Substitutions in a minibinder modelled against SecB

The target was the preprotein translocase subunit SecB from unclassified Ignavibacteria: MQYKNYAVDKIMVESNTSDVQLADDYSDDLVIDFNVLKQENEKSFLIELFIDVNKSAKAFKSSRYRIFLKLLSVFDFSQDTSREEITKLLIPNGLAMAYSTSRGIIGELTANSINGKYILPSVNFVELIKNKSRKLKNKKKSH

The starting binder had 78 residues: SEEELIARIMEEASKIMKGREGFVEVWLKDKEGNRRLIGAIFFYEEYAFLNLSSSLKGVVSYEFEEEKDEVRVILNLN

Structure prediction before any mutation:
Amino acid sequence: MQYKNYAVDKIMVESNTSDVQLADDYSDDLVIDFNVLKQENEKSFLIELFIDVNKSAKAFKSSRYRIFLKLLSVFDFSQDTSREEITKLLIPNGLAMAYSTSRGIIGELTANSINGKYILPSVNFVELIKNKSRKLKNKKKSH
Amino acid sequence: SEEELIARIMEEASKIMKGREGFVEVWLKDKEGNRRLIGAIFFYEEYAFLNLSSSLKGVVSYEFEEEKDEVRVILNLN
């Protein structure tokens, strides 16, 4: 699997300039969503990653930043990579790579901002994948 | 409804996959017979999820195709 390219579709960072004492980042409201799309090019895939930090006015009121990022990431596989192997690599690792890239982008953008560098926290990607999934009637997989 | 259609195609795709990990392509076919890829159903561990780049409004039927090692669902527009 090759992380061939990425592009920022949209990024927004708003610094909180209020006089109130700001909470630490641990209490931030972080929402992550994603889409995985097969491209018509053979064995090429797009991950759309959506990161929302403190979207509500309530969450932003006591936080350093309000942040939105939509990141597009392209992953390519060799023609001899099976659909099963593609899925095993792409879903957990592609998502983790896209998130790590997002952490770098946001960290660099905020490094010189008035409230200091913002580093995205670690996330449970298994839980993220679970929340995206749909329940099937006959989900009997080997455990 | 769109949710009912999604549920049916994901359940049928799951039966074809038989617990294997992989993906099933989702194609949209217009009345002229032109096909475009609009997404994939991914089967990863015990999870199944679907992302689409298009609305399913106007889909009236669907069929599955298995060709070599490829599995796909064709959604037919009215």

The site spanned the target's strand from Phe34 to Lys38, a helical stretch from Arg83 to Pro92, and a helix that ran through Ile129 into a lysine-rich tail. The binder laid its sheet against the strand and helices, with its first helix alongside the tail. All structures here were computed, and the outcomes are predictions drawn from them, not measurements. Each design changed one binder residue in the best design so far, called the parent.

1. Glu46Leu left the binder with far weaker predicted binding, and the parent was kept. This loop glutamate had no stable contact with the target, and the leucine variant could not be placed with confidence, so contacts offer no explanation. The acid may have supported the loop or complemented the nearby basic tail.

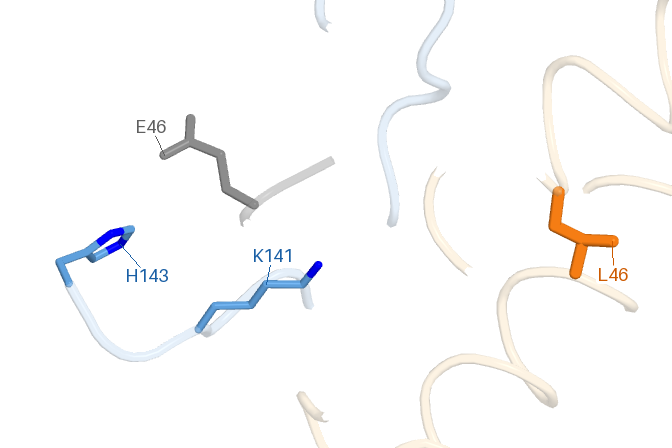
Glu46Leu, overlaid on the parent's pose near target Lys141 and His143, with the old side chain gray, the new one orange and target residues blue. These views use one predicted model apiece and draw its polar contacts as dashes; the text goes by what most predictions agree on, which may be fewer bonds.

2. With Lys15Glu in place, the binder was predicted to bind better, and this design became the parent. Neither side chain at this first-helix position held a contact, although binder Glu11 now packed against target Leu136. Replacing a positive charge with a negative one probably suited the lysine-rich tail, even without a salt bridge.

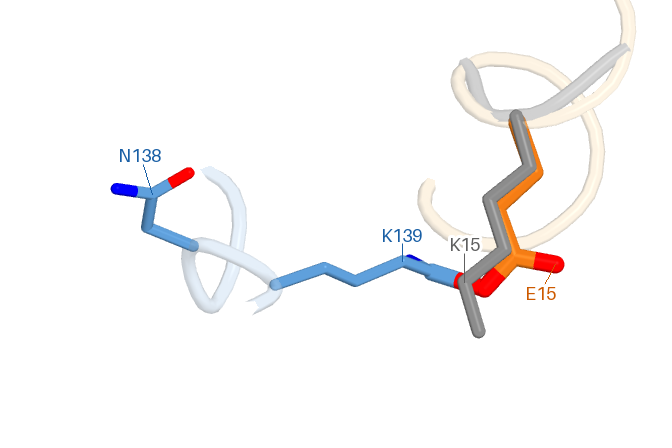
Lys15Glu, with target Asn138 and Lys139.

3. Given Phe42Met, the complex was expected to be about as stable as before, so phenylalanine stayed. From the second strand, the ring had packed against target Val36, Phe45, Leu90 and Ile91. Methionine kept all but Leu90, while neighbouring contacts shifted. This greasy patch apparently accepted a flexible hydrophobic side chain as readily as an aromatic one.

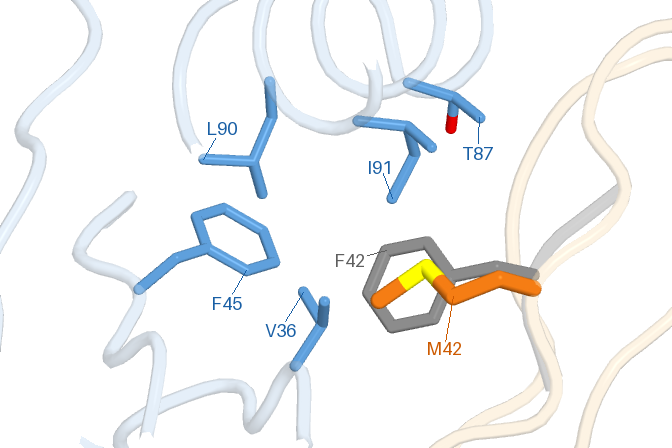
Phe42Met, with target Val36, Phe45, Thr87, Leu90 and Ile91.

4. Glu25Tyr, compared with the parent, was far worse in predicted binding and was dropped. The first-strand glutamate had packed against target Lys38 and Arg83 and formed salt bridges with both. Tyrosine retained only the packing on Lys38. The likely cost was leaving these basic side chains without the carboxylate that had paired with them.

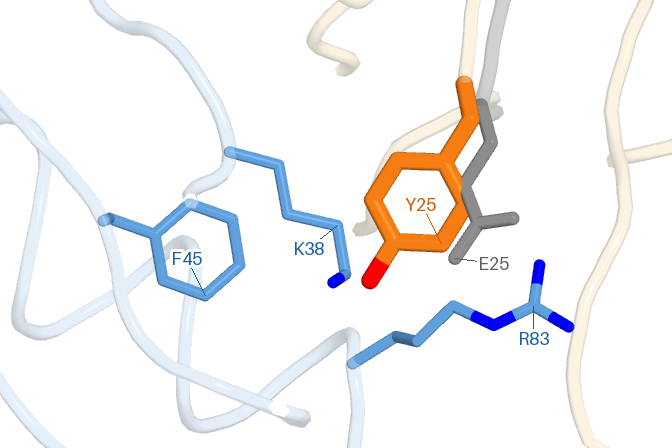
Glu25Tyr, with target Lys38, Phe45 and Arg83.

5. Glu70Ser roughly matched the parent in the predictions and was not adopted. Glu70, on the fifth strand, had packed against target Arg83, which serine scarcely reached. The hydrogen bond between Arg83 and the binder's backbone moved from Val71 to Asp69. Unlike Glu25, this acid had formed no salt bridge, which may explain why it was dispensable.

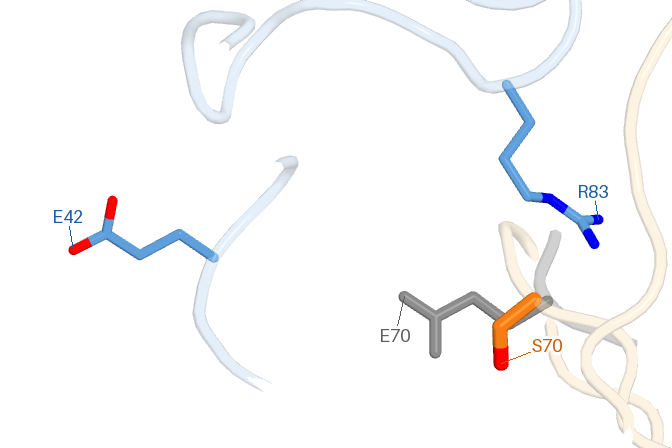
Glu70Ser, with target Glu42 and Arg83.

6. Gly22Leu amounted to a large downgrade in predicted binding, and glycine was retained. Its backbone, in the first strand, had hydrogen-bonded to target Thr87. Leucine instead packed against target Glu84 and Thr87, while binder Glu3 and Glu11 lost contacts with the tail. The added bulk probably crowded a close approach to the target helix, or strained a backbone shape that suited glycine.

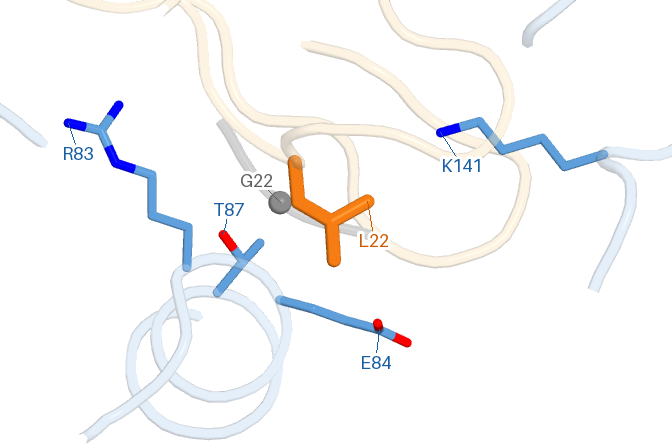
Gly22Leu, with target Arg83, Glu84, Thr87 and Lys141.

7. Val60Ser left an equally good binder by prediction, and the parent stood. This fourth-strand position lay away from the target, and neither residue made a lasting contact. A small polar side chain seemed to be tolerated there.

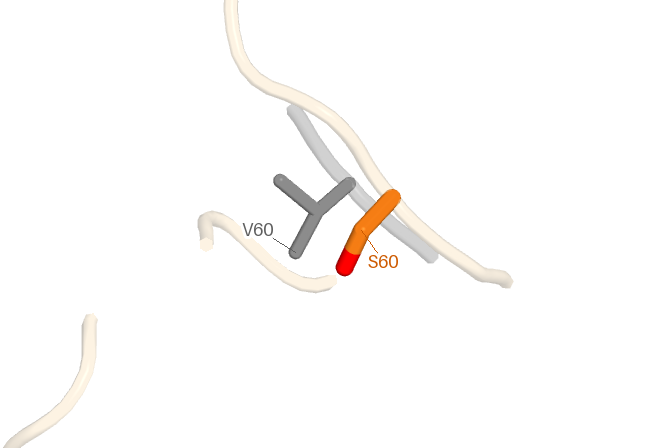
Val60Ser, with no target residue close enough to be drawn.

8. With Phe43Asp in place, the binder was predicted to bind far worse, and the substitution was discarded. The second-strand phenylalanine had only brushed target Thr87 and Leu136, and aspartate brushed only Thr87. However, binder Glu3 lost its salt bridge to target Arg134, and binder Glu11 lost its hold on target Leu136 and Lys137. The ring may have supported the binder's own packing, positioning the first helix in a way a small charged residue could not.

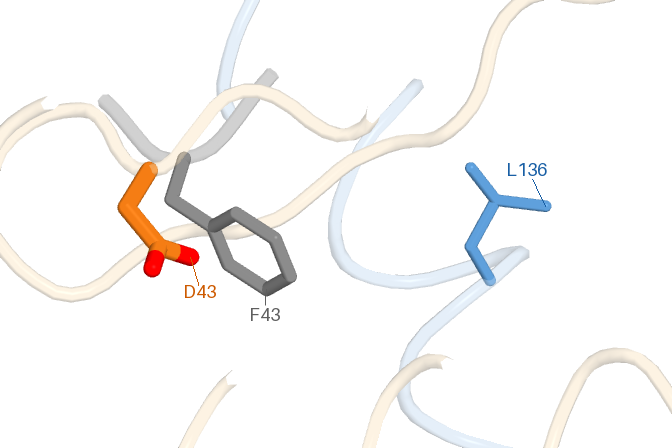
Phe43Asp, with target Leu136.

9. Given Glu11Asn, the modelled complex was about as stable as the parent's, and glutamate stayed. From the first helix, it had packed against target Leu136 and Lys137 and hydrogen-bonded to the Lys137 backbone. The shorter asparagine kept just the hydrogen bond, suggesting that neither the packing nor the charge here contributed much.

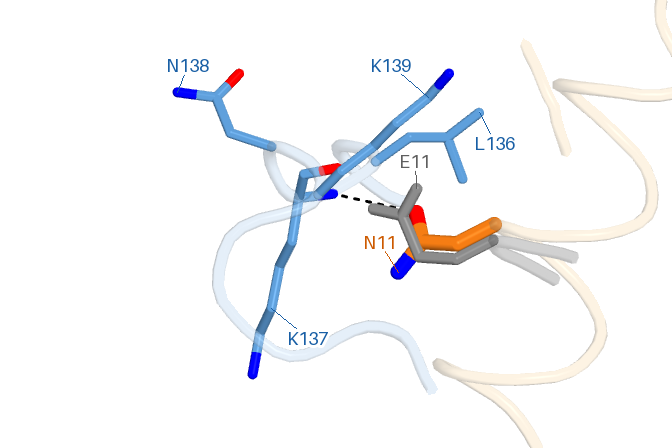
Glu11Asn, with target Leu136, Lys137, Asn138 and Lys139.

10. Ile6Arg, set against the parent, gave worse predicted binding and was rejected. Isoleucine, also in the first helix, had lightly touched target Arg134, whereas arginine found no stable partner. Binder Glu3 and Met10 lost their contacts with Arg134 too. Placing a positive charge beside that arginine plausibly repelled it, though disturbed packing within the binder could also have contributed.

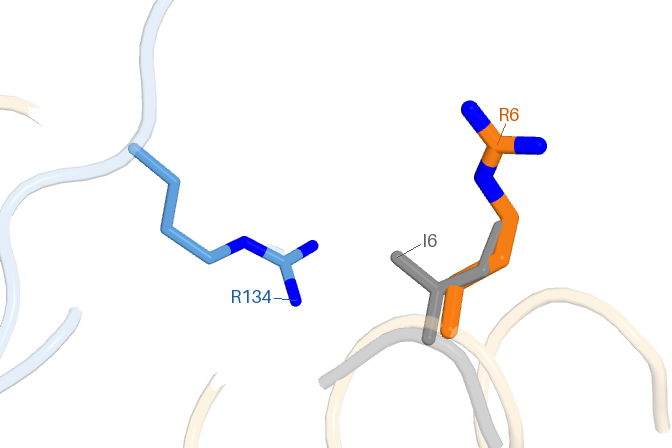
Ile6Arg, with target Arg134.

11. Glu15Asp stood about level with the parent in predicted binding, so Glu15 remained. Neither acid engaged the target consistently. This fitted the electrostatic reading of design 2, with charge near the tail mattering more than side-chain length.

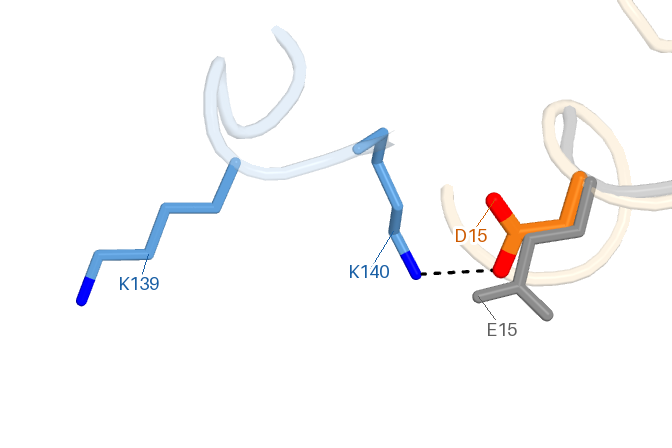
Glu15Asp, with target Lys139 and Lys140.

12. Asn51Ser was an upgrade in predicted binding and became the parent. The third-strand asparagine had packed against target Asn35 and hydrogen-bonded to it and to the backbone of target Val36. Serine lost the bond to Asn35 in this model, kept the other contacts and added packing on Val36. Binder Ser53 also reached target Leu37, although binder Gly22 lost its bond to target Thr87. The smaller residue may have let the sheet settle closer to the target strand.

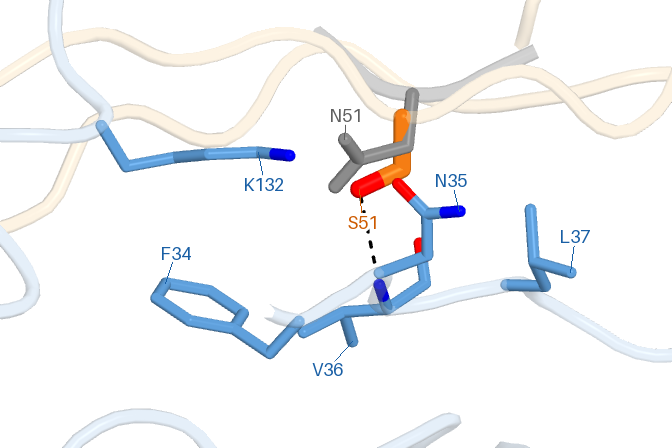
Asn51Ser, with target Phe34, Asn35, Val36, Leu37 and Lys132.

13. Lys18Gln left predicted binding essentially unchanged and was not carried forward. This loop lysine had grazed target Lys141, and glutamine made no persistent contact. Removing a positive charge near the tail evidently did not help at every position.

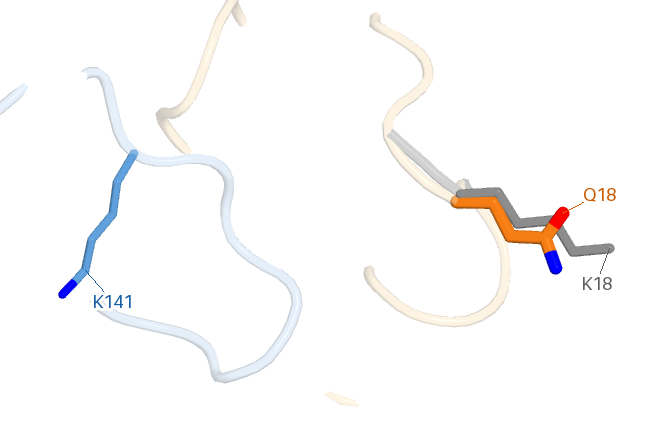
Lys18Gln, with target Lys141.

14. With Phe43Tyr in place, the binder was expected to bind worse, so phenylalanine was kept. Tyrosine packed against target Leu136, which phenylalanine had only skimmed, but binder Glu3 and Ile6 lost target Arg134, and binder Glu11 lost target Leu136. As with aspartate, contacts from the first helix suffered. Both results suggested a snug, nonpolar setting in which even an added hydroxyl was unwelcome.

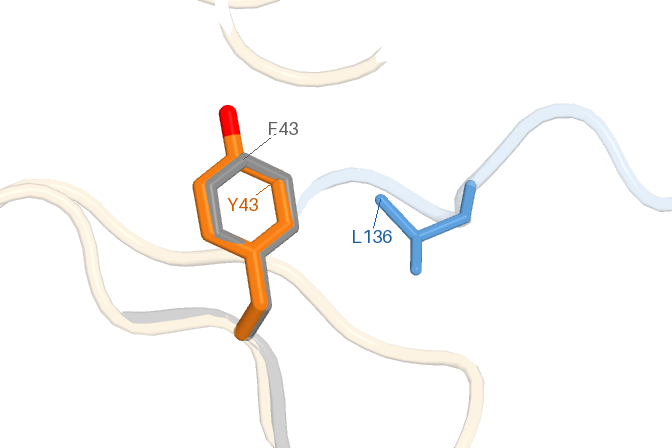
Phe43Tyr, with target Leu136.

15. Given Gly19Ser, the complex was predicted to be about as stable as before, and the parent was unchanged. The loop glycine had made glancing contact with target Lys140 and Lys141, and serine held neither. Those marginal contacts appeared to count for little.

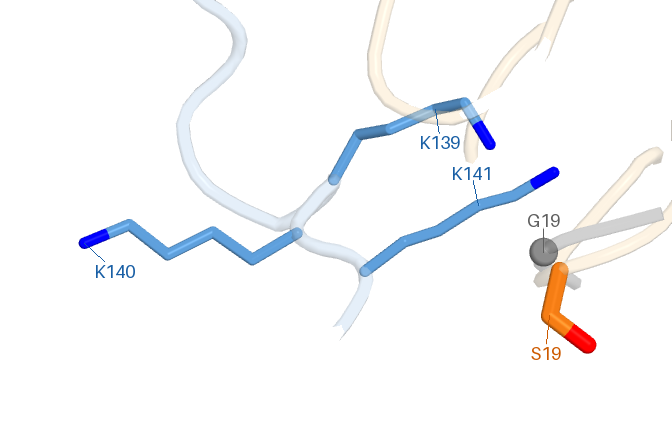
Gly19Ser, with target Lys139, Lys140 and Lys141.

16. Ala40Leu, compared with the parent, gave better predicted binding and took its place. The second-strand alanine had only just reached target Val36. Leucine packed against target Leu37, Lys38 and Phe45, and binder Phe42 gained target Thr87. Some packing by binder Glu25, Tyr44 and Phe49 was lost, but filling spare room beside the hydrophobic patch probably outweighed it.

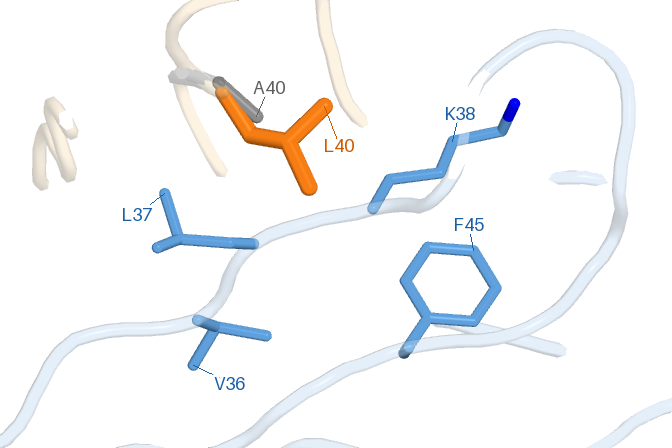
Ala40Leu, with target Val36, Leu37, Lys38 and Phe45.

17. Lys29Arg performed about as well as the parent in the predictions and was not retained. Neither residue at this first-strand position engaged the target, and the charge was conserved, so little at the interface had reason to change.

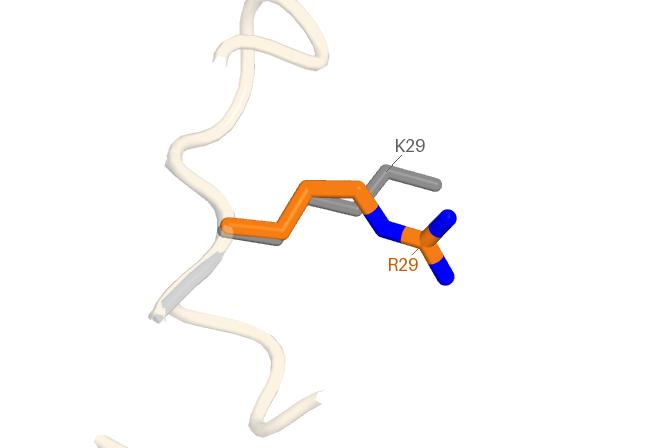
Lys29Arg, with no target residue close enough to be drawn.

The best design was design 16, which combined Lys15Glu, Asn51Ser and Ala40Leu. It had a confidently modelled interface and was predicted to bind far better than the starting binder.

Its sequence was: SEEELIARIMEEASEIMKGREGFVEVWLKDKEGNRRLIGLIFFYEEYAFLSLSSSLKGVVSYEFEEEKDEVRVILNLN

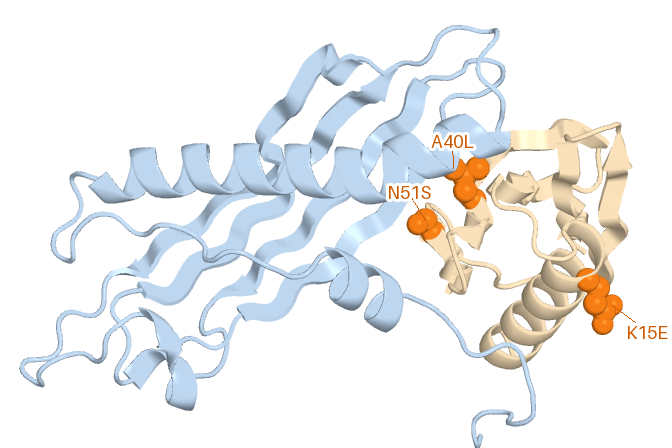
The final complex, with the target pale blue, the binder pale orange and the side chains of Lys15Glu, Ala40Leu and Asn51Ser as orange spheres.

For this target, the predictions favored a hydrophobic sheet face bordered by acids. Leucine at binder position 40 reached target Leu37, Lys38 and Phe45, and phenylalanine or methionine at 42 covered target Val36 and Ile91. Binder Phe23, Tyr44, Tyr47 and Phe49 extended that surface over target Phe45, Ile91 and Ile129, though none was substituted. Serine was preferred to asparagine at binder position 51, hydrogen-bonding to target Asn35 and Val36 in the final model.

Among charges, the predictions favored binder Glu25 paired with target Lys38 and Arg83, and either acid at binder position 15 near the basic tail. They argued against arginine at binder position 6 beside target Arg134, bulk in place of Gly22, a more polar replacement for Phe43, and leucine in place of Glu46. Those binder residues made only slight contact with the target, or none through a side chain, so a sparse set of contacts did not mean a position was free to change.